Scientist: A phenylalanine on a loop stands out at this site on our target, a DUF6968 domain-containing protein from Xanthomonadaceae.

The target sequence is: MTERIAERSLQYAVRGGGQRKDLVIRIFSPFIVPVGSVNFEVDGVVAGCRWELEGLPEKVSDTTYGADSVQALQLAANIDGVLAALRDKYDFYFRSGEPYFED

The starting minibinder, 82 residues long, is: MRAEVEEISEEEALEAADISEEELEELVARGADLYRVRSKDGEEAYVFEDPYGNYLLVSGEPLNDESARIVKSSVIAYMLRR

How do they meet?

Colleague: The structures and binding effects we discuss are all computed predictions, with no laboratory measurement behind them. That phenylalanine, target Phe40, lies against binder Ser39, Glu43, Ala45, Leu63, Ser67 and Val71. The binder's third helix also runs along target Tyr65. Each variant is compared with the parent sequence, meaning the best design so far.

Scientist: What do the binder mutations E43L and A77S do?

Colleague: The predicted effect is strongly negative. Binder Glu43, on the third strand, rests against target Phe40, while helical Ala77 grazes target Gln71 and Leu75. Leucine removes a charge and serine favors helices less than alanine, but the variant has no reliable placement to show which matters.

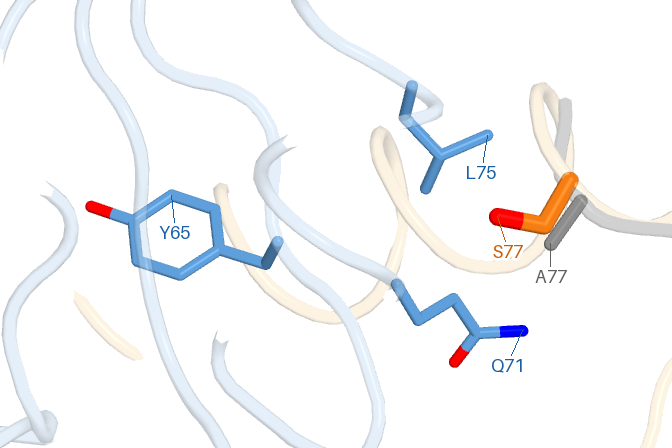
A77S is overlaid on the parent's pose near target Tyr65, Gln71 and Leu75, with the old side chain gray, the new one orange and target residues blue. Throughout, dashed lines are the polar contacts of just the one model drawn; the text counts only contacts that most of the models share.

Scientist: What about R38Q with A45P?

Colleague: They are predicted to weaken binding, and the docking becomes uncertain. In the binder's strands, Arg38 only brushes target Phe40, whereas Ala45 sits against it. Proline lacks a backbone amide hydrogen, so it may disturb the strand supporting that contact.

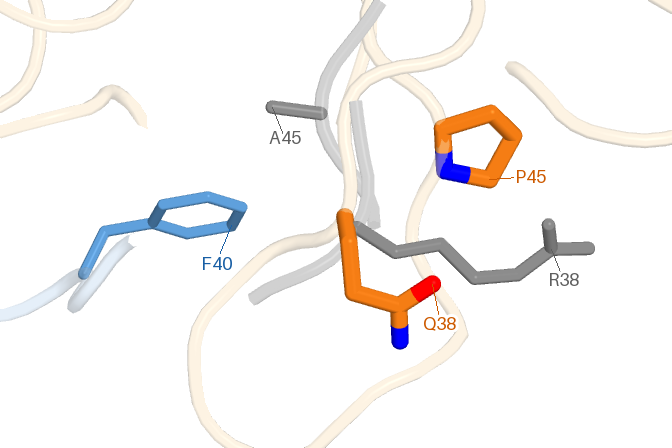
R38Q and A45P are overlaid on the parent's pose beside target Phe40.

Scientist: And L63A with L80I?

Colleague: The modelled interaction gets much weaker, with no dependable arrangement. Binder Leu63 reaches from a loop to target Phe40, and helical Leu80 skims target Leu75 and Asn78. Alanine may leave a gap beside the aromatic ring, though the isoleucine could also contribute.

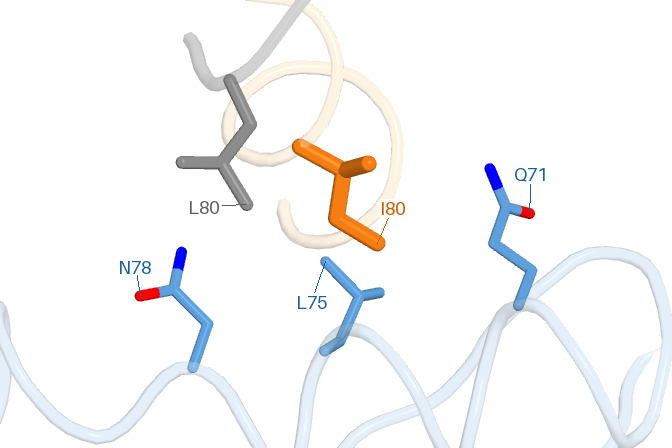
L80I is overlaid on the parent's pose near target Gln71, Leu75 and Asn78.

Scientist: How do L63V and R69I fare?

Colleague: They are predicted to weaken binding greatly. Valine shortens the binder side chain that meets target Phe40. Binder Arg69, on the helix, lies on target Tyr65 and forms a salt bridge with Asp62, which isoleucine cannot do. Either change might explain why the variant cannot be placed reliably.

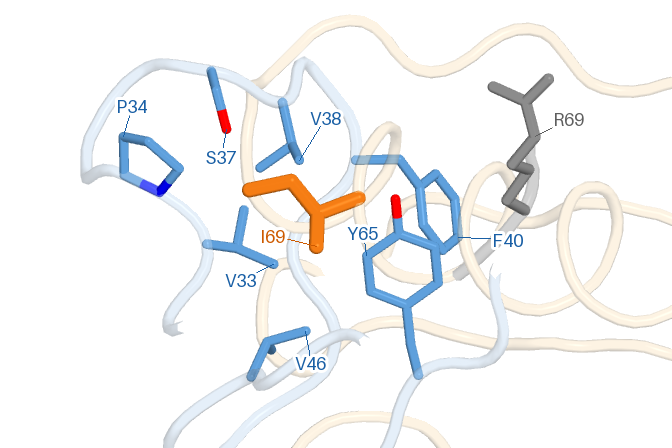
R69I is overlaid on the parent's pose with target residues including Val38, Phe40 and Tyr65.

Scientist: What happens with G60P and S74M?

Colleague: The predicted effect is positive, and this variant becomes the parent sequence. On the binder helix, Ser74 hardly reaches target Val42, while Met74 settles against both Val42 and Val45. A longer nonpolar side chain plausibly suits those valines. Binder loop position 60 makes no consistent contact before or after, but proline could help by stiffening the loop.

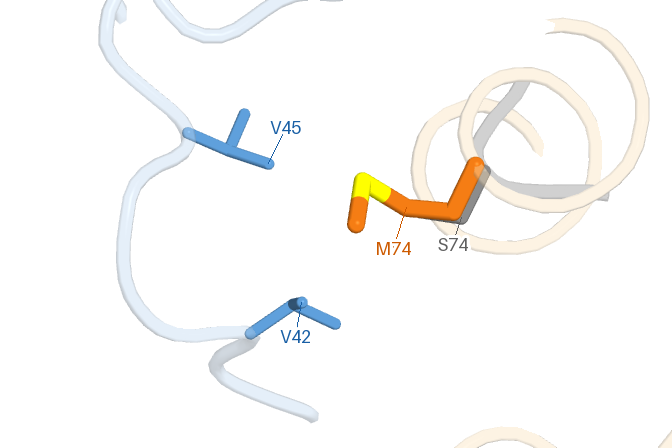
S74M is shown with target Val42 and Val45.

Scientist: What about E43L together with M74A?

Colleague: The modelled interaction gets far weaker, and the binder's position is unclear. Alanine is probably too short to replace binder Met74 against target Val42 and Val45, and leucine again displaces the glutamate beside target Phe40. Their effects cannot be separated.

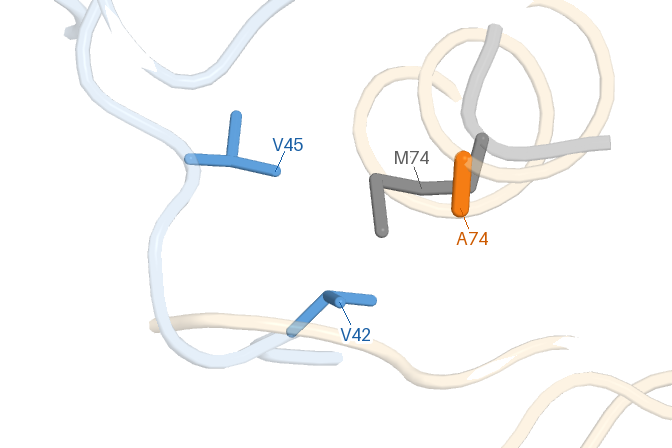
M74A is overlaid on the parent's pose beside target Val42 and Val45.

Scientist: And the neighboring mutations E43I and E44R?

Colleague: Their predicted effect is strongly negative. Binder Glu43 leans on target Phe40, which Glu44 scarcely meets. Adding a branched side chain and reversing the adjacent charge may unsettle this strand, but the new contacts are too uncertain to tell.

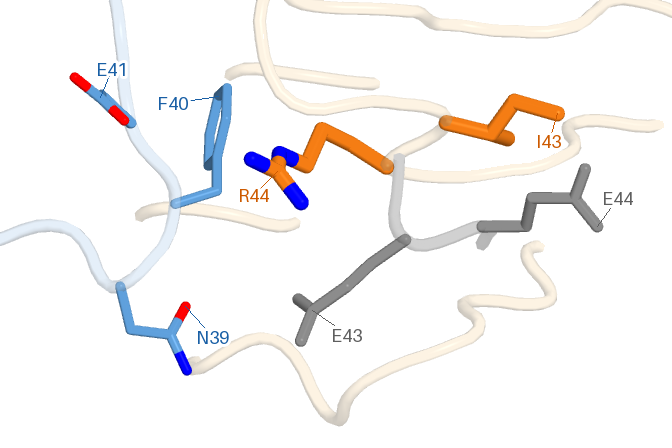
E43I and E44R are shown with target Asn39, Phe40 and Glu41.

Scientist: What comes of Y52F and L63D?

Colleague: This pair is predicted to weaken binding sharply, leaving no trustworthy docking. Binder Tyr52, in a loop, has only a glancing contact with target Ala85. Aspartate puts a charge where binder Leu63 covers target Phe40, which seems a poor match for a nonpolar ring.

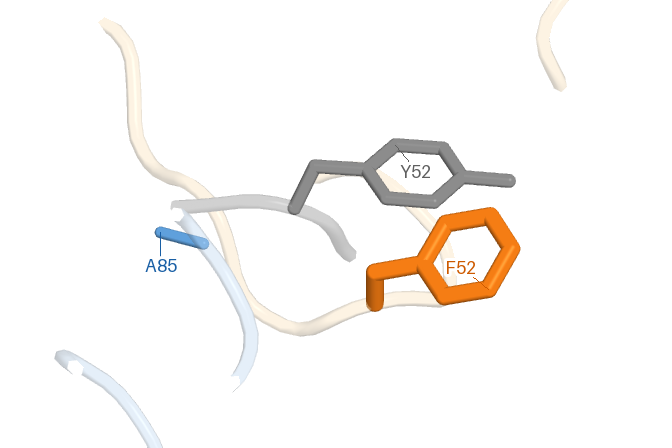
Y52F is overlaid on the parent's pose near target Ala85.

Scientist: How about K40E with E66P?

Colleague: The modelled interaction gets much weaker, and placement is unreliable. Binder Lys40, in a loop, forms a salt bridge with target Glu41 and touches Asp43, so glutamate there could be repelled. Binder Glu66 hydrogen-bonds to target Ser37 and lies against Val38 and Tyr65. Proline cannot make that side-chain bond and may distort the helix.

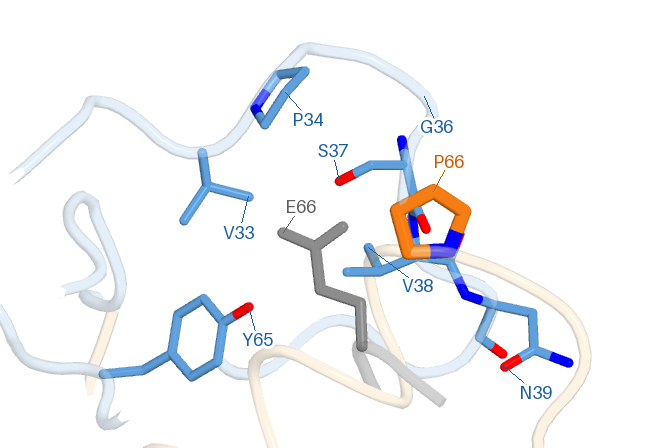
E66P is overlaid on the parent's pose near target Ser37, Val38 and Tyr65.

Scientist: And E66P paired with E44V?

Colleague: Again the predicted effect is strongly negative, without a credible arrangement. Binder Glu44 only grazes target Phe40, so suspicion falls on the helix proline shared by both variants, although it never appears alone.

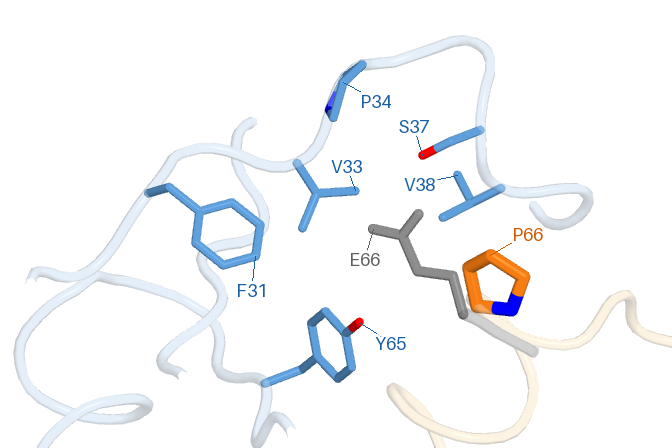
E66P is shown with target residues including Val33, Ser37, Val38 and Tyr65.

Scientist: What do E4Y and E66Q change?

Colleague: Predicted binding is about the same, so the parent sequence stays. On the binder's first strand, Tyr4 keeps the contact with target Asp43 while removing a like charge. Binder Gln66 retains glutamate's contacts and adds a hydrogen bond to target Tyr65. However, binder Met74 loses target Val45, so gains and losses may cancel.

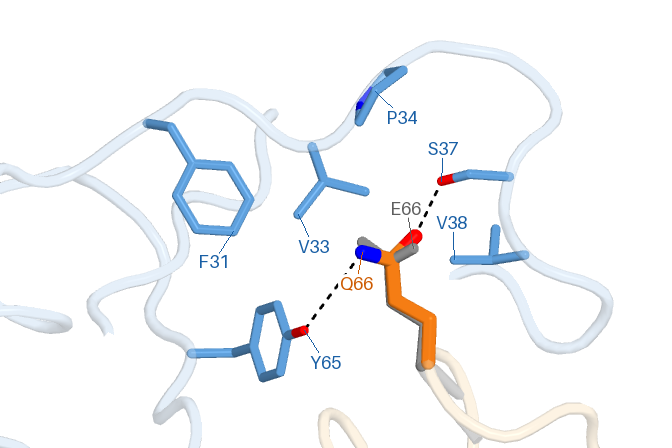
E66Q is shown with target residues including Ser37, Val38 and Tyr65.

Scientist: What about E43K and E66I?

Colleague: The modelled interaction gets stronger, and both mutations enter the parent sequence. Binder Lys43 stays against target Phe40 and adds a hydrogen bond to the Asn39 backbone, plausibly because it combines a long nonpolar stem with a donor tip. Binder Ile66 gives up the bond to target Ser37 but still meets Val38 and Tyr65, which suit a nonpolar neighbor.

Elsewhere, binder Val37 gains target Phe40, and binder Arg69 bonds to the target's Thr63 backbone. Against that, binder Ser67 stops packing against Phe40, binder Lys40 loses its salt bridge, and binder Asp41 approaches the like-charged target Glu41.

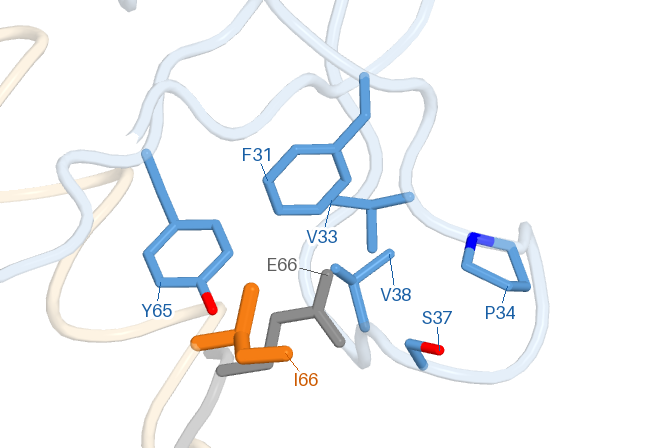
E66I is shown with target residues including Val33, Ser37, Val38 and Tyr65.

Scientist: How does the variant with N64L and R69L do?

Colleague: Its predicted effect is negative. In the binder loop, Leu64 touches target Ser37, Val38 and Asn39 but lacks asparagine's hydrogen bond to the Ser37 backbone. Binder Leu69 keeps target Tyr65 while losing the Asp62 salt bridge and Thr63 bond, and binder Ile66 slips off target Val38. Nonpolar contact apparently does not repay the lost polar links.

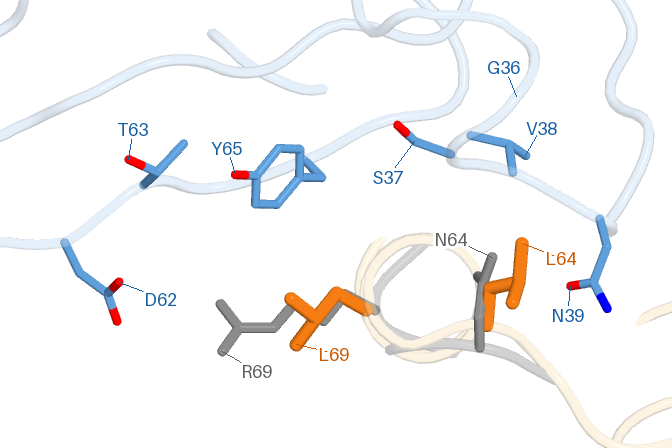
N64L and R69L are shown with target residues including Ser37, Asn39, Asp62, Thr63 and Tyr65.

Scientist: And N64S with I70L?

Colleague: These are predicted to strengthen binding and are carried forward. Binder Ser64 preserves the hydrogen bonds to target Ser37 and Asn39 with less bulk. On the helix, binder Leu70 keeps target Val46 and Gly66 and trades Tyr65 for Ala67. Leucine may fit better and generally favors helices, though neither mutation is isolated. Binder Ile66 loses target Val38 here too, so that contact seems dispensable.

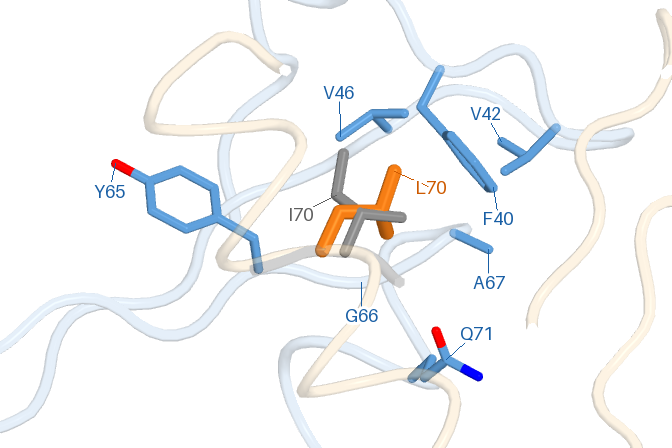
I70L is shown with target residues including Val46, Tyr65, Gly66 and Ala67.

Scientist: What follows from K43S and I66Y?

Colleague: The modelled interaction gets far weaker. Binder Ser43 hardly reaches target Phe40 and lacks lysine's bond to the Asn39 backbone. Binder Tyr66 keeps target Val33 and Tyr65 and adds Ser37, while binder Ser67 gains packing against target Asn39. The losses point toward the shortened position 43, though tyrosine's bulk may also cost something.

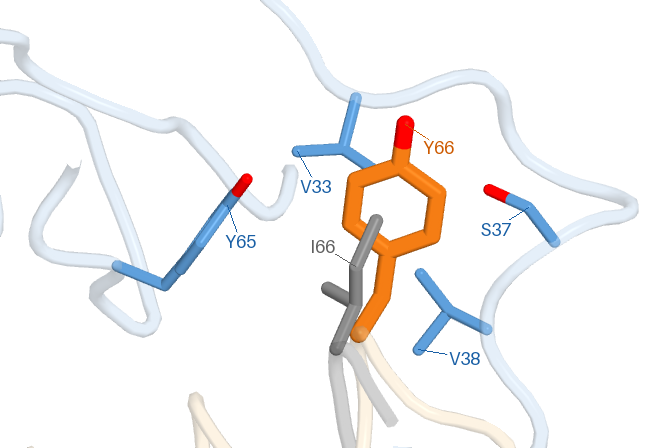
I66Y is shown with target Val33, Ser37, Val38 and Tyr65.

Scientist: What about A3D and L63Y?

Colleague: They are predicted to weaken binding. Binder Ala3, in a loop, touches target Val42 and bonds through its backbone to Asp43. Aspartate holds neither contact, perhaps because Asp43 repels it. Binder Tyr63 keeps target Phe40 and adds Asn39, but binder Lys43 loses Phe40, which suggests crowding around the ring.

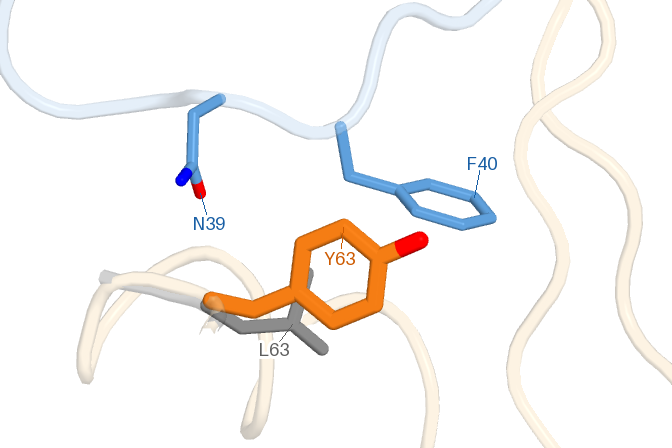
L63Y is shown with target Asn39 and Phe40.

Scientist: Which design comes out best overall?

Colleague: It is the one carrying E43K, G60P, N64S, E66I, I70L and S74M. Its modelled interaction is much stronger than the starting design's, and its interface is predicted with confidence.

Its sequence is: MRAEVEEISEEEALEAADISEEELEELVARGADLYRVRSKDGKEAYVFEDPYGNYLLVSPEPLSDISARLVKSMVIAYMLRR

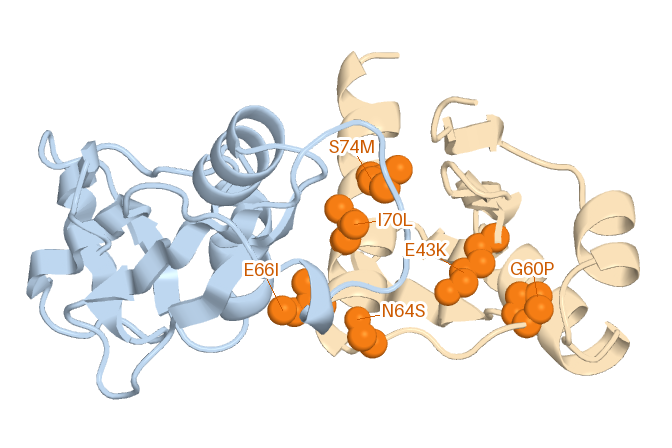
The whole final complex shows the target in pale blue and the binder in pale orange, with side chains that differ from the start as orange spheres.

Scientist: So what does this target want from a binder?

Colleague: The predictions favor surrounding target Phe40 with binder Val37, Ser39, Lys43, Leu63 and Val71. Position 63 appears to suit leucine, and position 43 a long side chain with a polar tip. Binder Lys40, Pro62, Ser64 and Ser67 secure the same target loop through backbone or side-chain hydrogen bonds, with a small polar residue favored at 64.

Along the binder helix, they favor nonpolar side chains at 66, 70 and 74, facing target Val33 and Tyr65, Val46, and Val42 respectively, plus arginine at 69 opposite target Asp62.

They disfavor smaller, charged or bulky aromatic replacements at binder position 63, short or branched nonpolar ones at 43, proline at 45 or 66, and acidic residues at 3 or 40, near target Glu41 and Asp43. Because the mutations come in pairs, each single-position preference remains an inference.